Scientist: The target is acylphosphatase from Rosistilla, with this sequence: MERIEVFYRGHVQGVGFRYNACEQADGLVVTGWVQNLPDRRVQMVAEGSVGDLKELLRRIDFSMSGNIRDKSVAWQAATGQLAPFQIKH

The starting binder is a nanobody, numbered sequentially along its chain: QVQLQESGGGLVQAGGSLRLSCAASGIIFSRAWLAWYRQTPGKQRERIAIISPNGRSLYVDSVKGRFTISRDDAKNTMYLQMNSLIPEDTAVYYCNLWENRPGSSEEFWGRGTQVTVSS

Backbone model:
Amino acid sequence: MERIEVFYRGHVQGVGFRYNACEQADGLVVTGWVQNLPDRRVQMVAEGSVGDLKELLRRIDFSMSGNIRDKSVAWQAATGQLAPFQIKH
Amino acid sequence: QVQLQESGGGLVQAGGSLRLSCAASGIIFSRAWLAWYRQTPGKQRERIAIISPNGRSLYVDSVKGRFTISRDDAKNTMYLQMNSLIPEDTAVYYCNLWENRPGSSEEFWGRGTQVTVSS
């Protein structure tokens, strides 16, 4: 079980990004959240298997390709304690 | 009102096995995420296993290969099969349920059941 912290930049707020991320997590065993930040970025924190985390990243990259200018991905040790994947407000 | 009730706890010698059950009422079980937590005195409650609505599961390393989480949605019941028990597994075990909805999620807890593993 691994953890990722992702920061998305671009036209990513006010466009249904967080809702799309939750839809893309459907069928994956992923915990964590996606959240708008005050500096106009979107933060995603997710824990799961490496395979599910890579698939989540791939799905979001594809579905939001026109909106994402840039992203940063950090792989971290999982806590195993995050709630099922959801929007954090 | 959602109710979660654990059973199957007790005293067991090291190397032994136990099966915990969690019966749920007041909720549609088949769409919920289910988990087992445990807590020793003075420590934070730790999730040790989680199972998704589609039946896929994740474990923390300390129990992987020894414990198996499962669900029986027809009976609104979740299980934890605990094999090869060691004294470090001694804790209160809690059933946990997440009802995950768009824009909202709701968490429910059982009362806990004591598991004691003697050497």
């Amino acid at each position: 079980m691994e953890r990722i912290e992702v920061f998305y930049r671009g036209h990513v707020q006010g466009v249904g990004f967080r809702y799309n991320a939750c839809e893309q997590a459907d069928g994956l065993v992923v915990t964590g959240w996606v959240q708008n930040l005050p500096d106009r970025r979107v933060q995603m924190v997710a824990e799961g298997s490496v395979g599910d985390l890579k698939e989540l990243l791939r799905r979001i990259d594809f579905s939001m390709s026109g909106n994402i200018r840039d992203k940063s991905v950090a792989w971290q040790a999982a806590t195993g304690q995050l709630a099922p994947f959801q929007i954090k407000h | 009102q959602v109710q979660l009730q654990e059973s199957g706890g007790g005293l067991v010698q090291a190397g032994g096995s136990l099966r915990l059950s969690c019966a749920a009422s007041g909720i549609i079980f088949s769409r919920a995420w289910l988990a087992w937590y445990r807590q020793t005195p003075g420590k934070q409650r730790e999730r040790i296993a989680i199972i998704s609505p589609n039946g896929r599961s994740l474990y923390v390393d300390s129990v992987k290969g020894r414990f198996t989480i499962s669900r029986d949605d027809a009976k609104n019941t979740m299980y934890l099969q605990m094999n090869s028990l060691i004294p470090e597994d001694t804790a209160v075990y809690y059933c946990n349920l997440w009802e995950n909805r768009p824009g909202s999620s709701e968490e429910f807890w059982g009362r806990g059941t004591q598991v004691t593993v003697s050497s």

Colleague: All the structures and binding outcomes here are computed, not measured.

Scientist: Will the target be bound less tightly after G103->D, in the binder's CDR3?

Colleague: No, more tightly, the predictions say. Glycine makes no lasting contact, whereas aspartate lies against Y19 in a target helix and hydrogen-bonds to it. A carboxylate is a good partner for a tyrosine hydroxyl, which may explain the gain. This mutant becomes the working design.

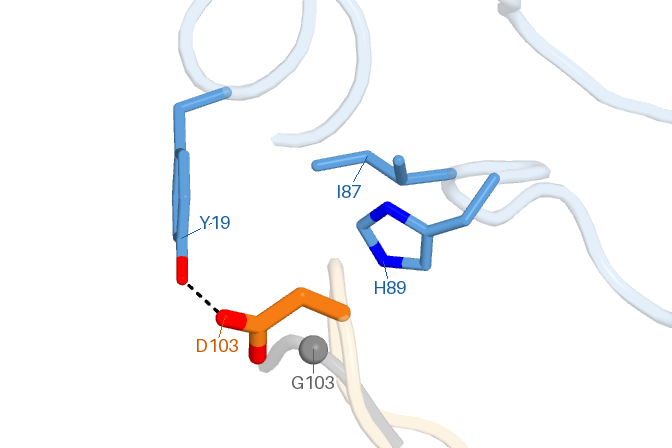
G103->D near target Y19, I87 and H89, with the old side chain in gray, the new in orange and target residues in blue. In every panel, a dashed line is a polar contact in that particular model; the discussion ignores those that don't recur across predictions.

Scientist: If L58->G were made in CDR2, would binding suffer?

Colleague: Yes, predicted binding would suffer badly. Leucine rests on V29 in a target loop, and with glycine no reliable complex emerges. Removing the side chain probably uncovers that hydrophobic spot and may loosen the binder's backbone. L58 stays.

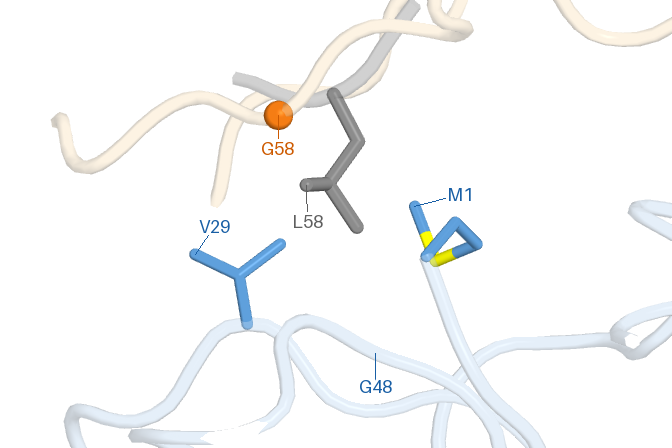
L58->G beside target M1, V29 and G48.

Scientist: How would R56->S, also in CDR2, change engagement with the target?

Colleague: It greatly weakens predicted engagement. Arginine forms a salt bridge with target D52, hydrogen-bonds to the G27 backbone and leans on V29. Serine, short and uncharged, only grazes V29. Binder S105 picks up a hydrogen bond to target Q86, but that evidently cannot compensate, so R56 stays.

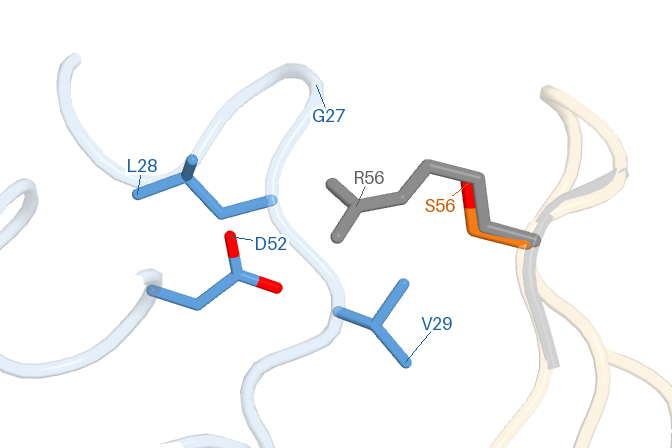
R56->S with target G27, V29 and D52.

Scientist: Will the target be held less tightly after L58->R?

Colleague: Yes, less tightly in the model. Arginine keeps the contact with target V29 and adds a hydrogen bond to S49 and a salt bridge with D52, so the contacts alone don't explain the drop. Perhaps partly burying a charge next to R56 costs more than it returns. We keep leucine.

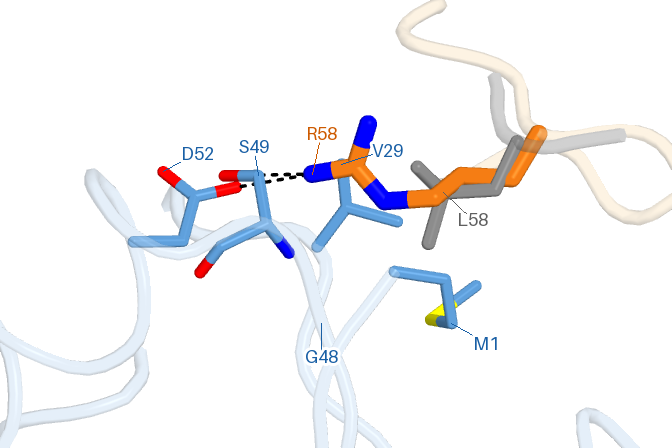
L58->R among target V29, S49 and D52.

Scientist: If S52->R, N54->W and R56->F were made together in CDR2, would binding suffer?

Colleague: Yes, severely, with no credible binding pose predicted. In the working design, binder S52 brushes target V29, N54 and R56 hydrogen-bond to the G27 backbone, and R56 pairs with target D52. Crowding and the lost charge pair are plausible causes, but no single mutation can be blamed. None is kept.

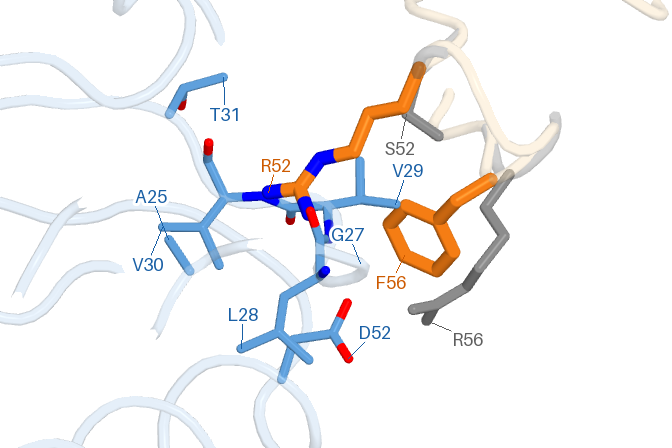
R56->F and S52->R, laid onto the earlier design's pose, near target G27, V29 and D52.

Scientist: How would L58->M, with W98->K and D103->L in CDR3, change engagement?

Colleague: Predicted engagement falls sharply, and the model finds no dependable pose. The original residues touch target V29, the A83 and P84 pair, and Y19, respectively. Lysine brings charge to a nonpolar patch and leucine removes a hydrogen-bonding group, though their effects can't be separated. The working design stands.

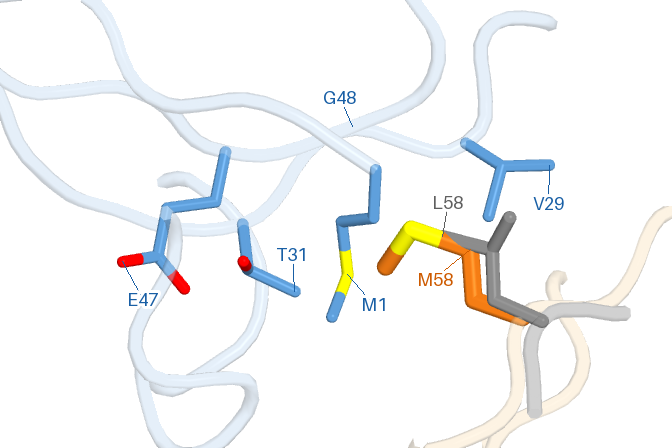
L58->M near target M1, V29 and G48.

Scientist: Will binding be less tight after W98->Y, P102->Y and S105->T, all in CDR3?

Colleague: No, it is predicted to be tighter. Y98 covers target A83 and P84 as tryptophan does. Y102 retains proline's contacts with Y19 and C22 and its backbone hydrogen bond with I87, then reaches along the target helix to E23 and hydrogen-bonds to D26. T105 hydrogen-bonds to target Q86, which serine only skims. The credit belongs to the set, and all three enter the working design.

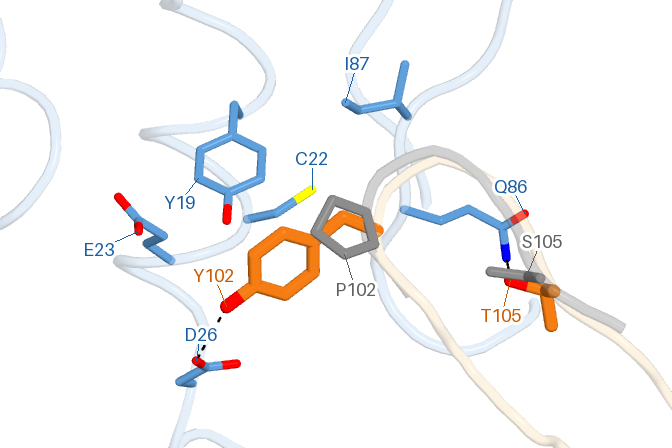
P102->Y and S105->T with target Y19, C22, E23, D26, Q86 and I87.

Scientist: If A32->L were made in CDR1, would binding suffer?

Colleague: No, it is expected to hold about steady. Neither residue makes sustained contact with the target, so the added bulk seems to have nothing to meet. Binder S52 settles against target V29, without clear benefit. Alanine stays.

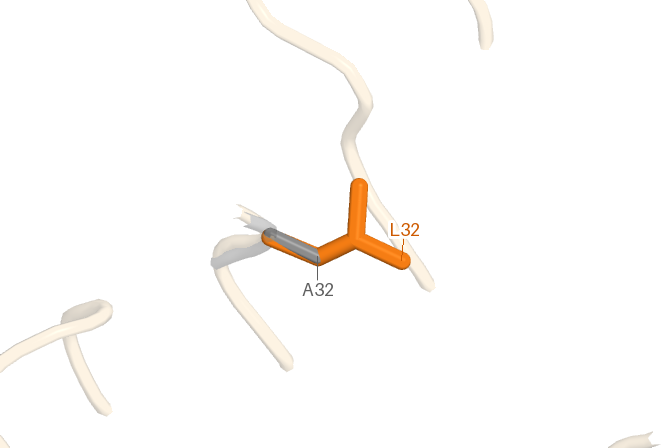
A32->L, with no target residue close enough to be drawn.

Scientist: How would L58->V change engagement?

Colleague: It weakens engagement in the model. Valine still touches target M1 and V29, as leucine now does, but binder N100 loses its packing against P84, and Y102 against D26. The shorter side chain may shift how the whole binder sits. Leucine remains.

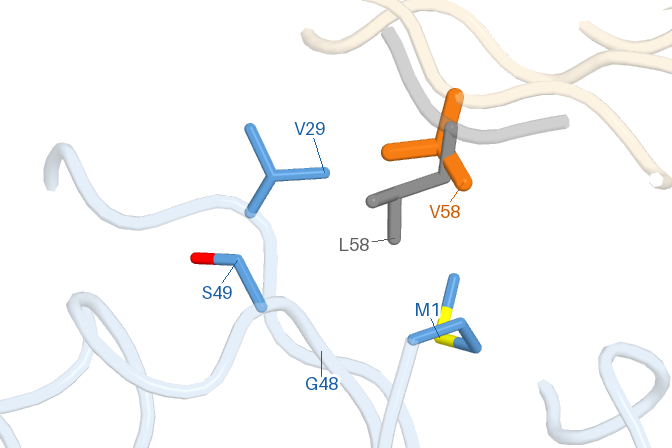
L58->V beside target M1 and V29.

Scientist: Will the target be bound less tightly after S52->A in the binder's CDR2?

Colleague: No, the prediction is tighter binding. Serine hardly reaches target V29, while alanine nestles against it. Shedding a hydroxyl next to a hydrophobic side chain probably helps, even though binder R56 loses its hydrogen bond to the target's G27 backbone. A52 joins the working design.

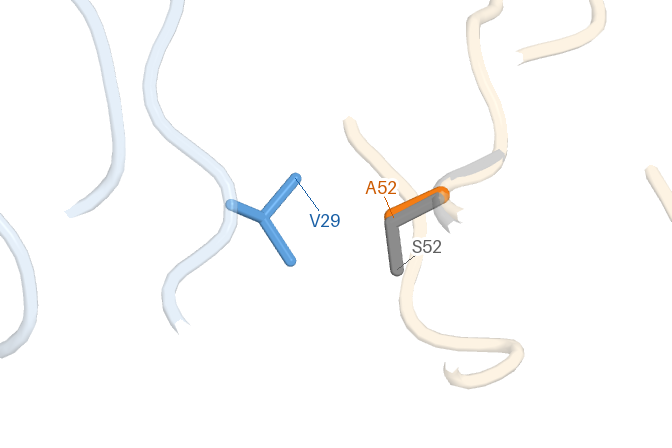
S52->A next to target V29.

Scientist: If L58->M were made on its own, would binding suffer?

Colleague: Yes, computed binding would suffer. Both side chains contact target M1, V29 and G48, so the contacts offer no explanation. Methionine is more flexible and may pay more to be held in place. We don't take it.

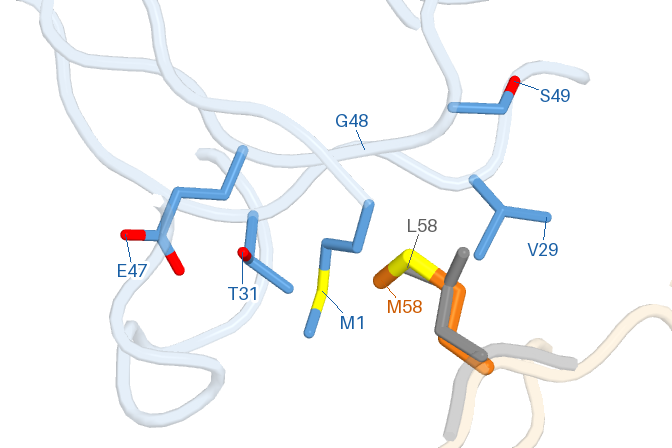
L58->M with target M1, V29 and G48.

Scientist: How about L58->I?

Colleague: It weakens predicted engagement. Isoleucine keeps target M1 and V29 but loses G48, and binder T105 drops its hydrogen bond to Q86. Since isoleucine and leucine are isomers, shape seems to matter here beyond hydrophobicity. L58 stays.

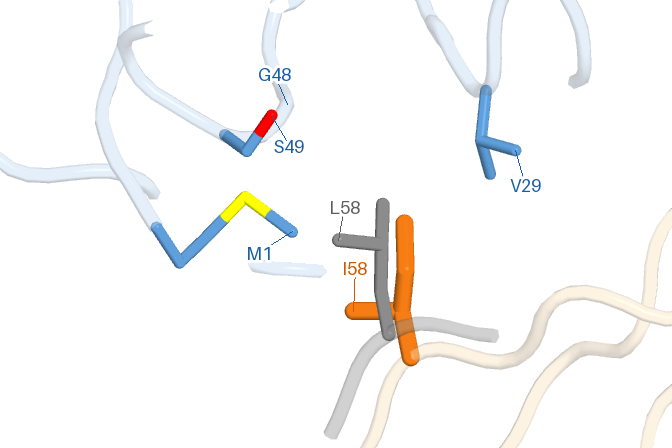
L58->I against target M1, V29 and G48.

Scientist: Will the target be held less tightly after W33->F in CDR1?

Colleague: Yes, less tightly by prediction. Tryptophan spans target V29 and P84, which lie on separate loops, while the smaller phenylalanine reaches only P84. Binder A52 also comes off V29 and Y102 stops packing against D26, although R56 regains its bond to G27. The larger ring probably ties the two patches together, and we keep it.

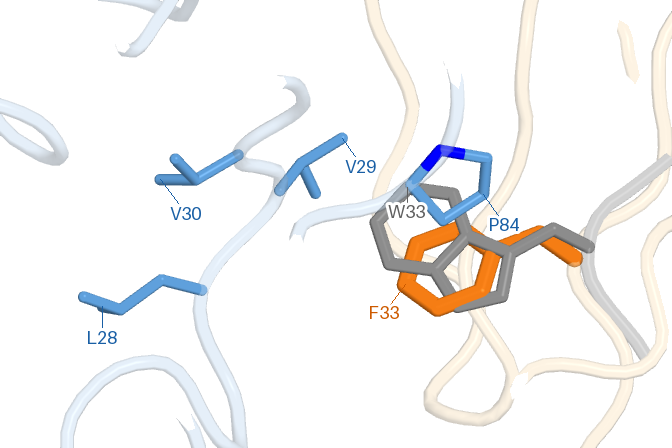
W33->F between target V29 and P84.

Scientist: If W33->R, Y98->I and Y102->M were combined, would binding suffer?

Colleague: Yes, heavily, and no trustworthy complex is predicted. This removes the aromatic rings covering target V29, A83, P84 and the helix around C22, along with the hydroxyl that bonds to D26. Lost ring packing is a likely cause, though we can't apportion it. All three aromatics stay.

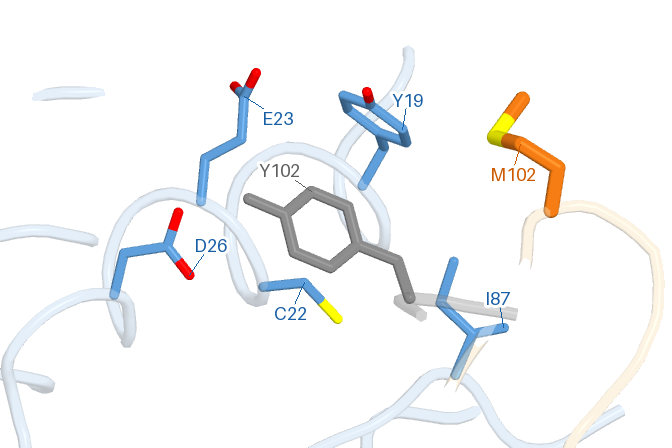
Y102->M, laid onto the earlier design's pose, near target Y19, C22, E23 and D26.

Scientist: How would T105->P in CDR3 change engagement?

Colleague: Modelled engagement weakens. Proline lacks a hydroxyl and only grazes target Q86, threonine's hydrogen-bond partner. Binder Y98 bonds to Q86 instead and I50 meets P84, but Y102 loses its packing on D26. Proline's rigid backbone may be reshaping the loop. Threonine is retained.

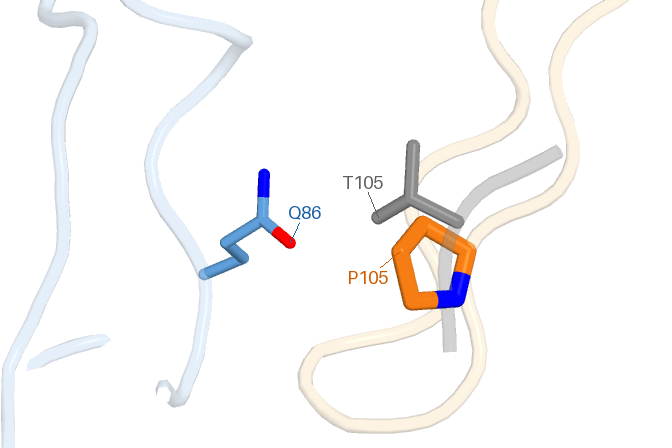
T105->P beside target Q86.

Scientist: Will binding be less tight after I50->L in CDR2, with N100->Y and T105->I in CDR3?

Colleague: No, about equally tight in the model. Position 50 stays marginal, near target T31. Y100 keeps asparagine's contact with P84 and hydrogen bond to the F85 backbone, and adds packing on F85. I105 trades the Q86 hydrogen bond for packing on P84 and Q86. Meanwhile binder Y102 leaves Y19, C22 and E23, so gains and losses may cancel. The working design is unchanged.

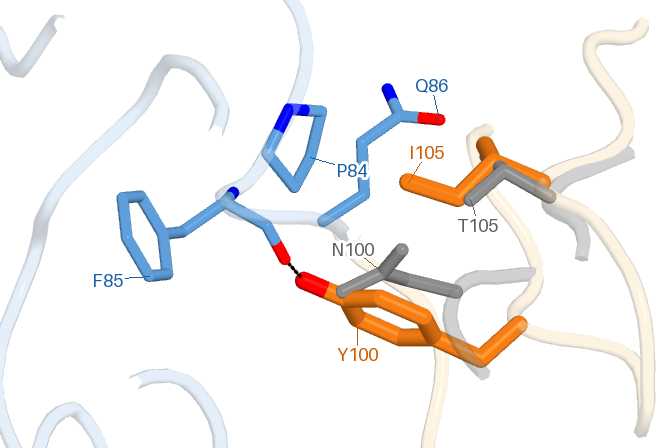
N100->Y and T105->I along target P84, F85 and Q86.

Scientist: If R56->Y were made, would binding suffer?

Colleague: Yes, predicted binding would suffer greatly. Tyrosine still rests on target V29 but cannot form the salt bridge with D52. Together with the serine mutant, this suggests that the charge pair is arginine's main contribution. R56 stays.

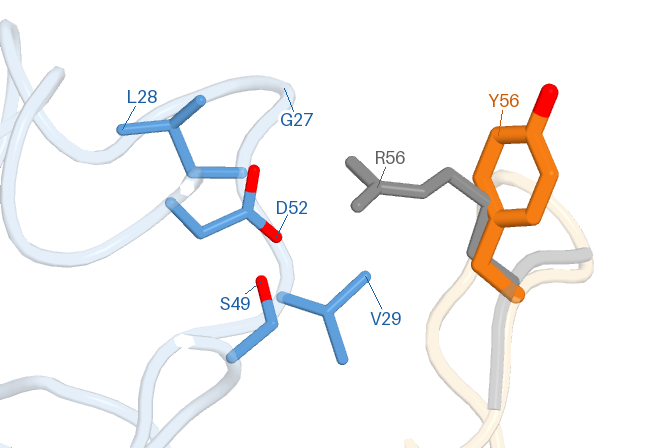
R56->Y with target V29 and D52.

Scientist: How would restoring the starting residues with Y98->W, Y102->P and D103->G change engagement?

Colleague: It weakens predicted engagement by a wide margin. W98 still covers target A83 and P84, but P102 scarcely meets Y19, giving up the other helix contacts and the bonds to D26 and I87. D103 by now packs against target I87 rather than Y19, and glycine only skims I87 and H89. Binder L58 also loses M1 and G48, and N100 its packing on P84. The three seem to matter as a group, and we keep them as they are.

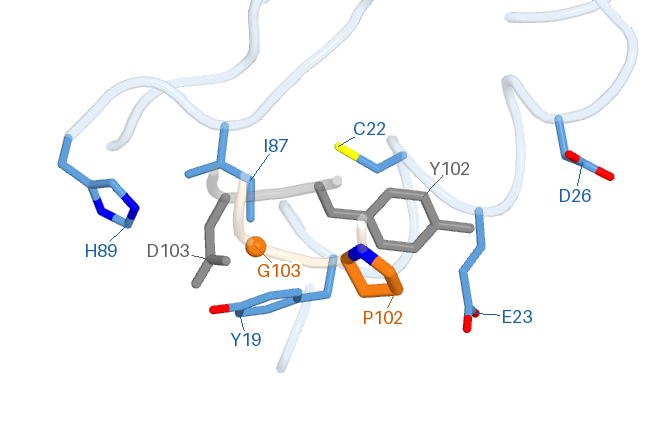
Y102->P and D103->G near target Y19, D26, I87 and H89.

Scientist: Will the target be bound less tightly after Y98->E?

Colleague: Yes, less tightly, according to the model. Glutamate keeps target P84 and hydrogen-bonds to Q86, but it loses A83, and binder T105 loses its own Q86 bond. A charged group probably suits this nonpolar patch less well than a ring. Tyrosine stays.

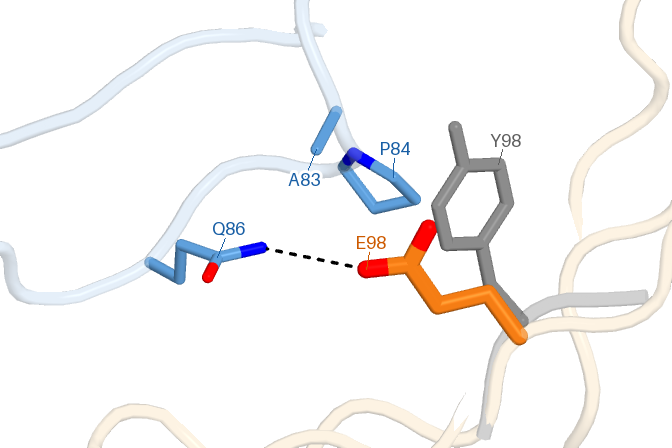
Y98->E beside target A83, P84 and Q86.

Scientist: Which design comes out best overall?

Colleague: The working design, carrying S52->A, W98->Y, P102->Y, G103->D and S105->T. It is predicted to bind far better than the start, with a confidently modelled interface. Its sequence is: QVQLQESGGGLVQAGGSLRLSCAASGIIFSRAWLAWYRQTPGKQRERIAIIAPNGRSLYVDSVKGRFTISRDDAKNTMYLQMNSLIPEDTAVYYCNLYENRYDSTEEFWGRGTQVTVSS

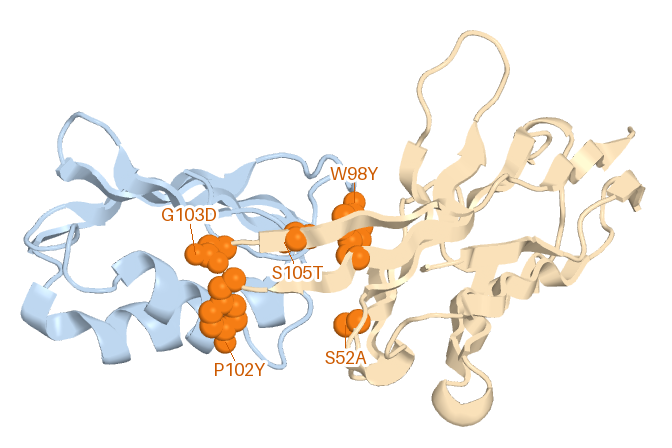
The whole final complex, with the target in pale blue, the binder in pale orange and side chains that differ from the start as orange spheres.

Scientist: So what does this target want from a binder?

Colleague: The predictions favor nonpolar cover around target V29 and P84: a small alanine at binder position 52, leucine specifically at 58, tryptophan at 33 to span both sites, and an aromatic ring at 98 over A83 and P84. They also favor arginine at 56 to pair with target D52.

In CDR3, the favored design has Y102 along the target helix and bonded to D26, D103 against I87, and T105 bonded to Q86, though Y102 and T105 are supported partly as members of a set. Binder R47, in the framework, hydrogen-bonds to the target backbone from G80 to L82, as N54 does at G27 and N100 at F85. None of those three is mutated alone, so their individual worth is unknown.

The predictions argue against removing the charge at 56, putting arginine at 58 or glutamate at 98, shrinking W33, placing proline at 105, or exchanging L58 even for a close relative. Extra contacts alone do not ensure better predicted binding, and shape and chemistry appear to need to match the patch they cover.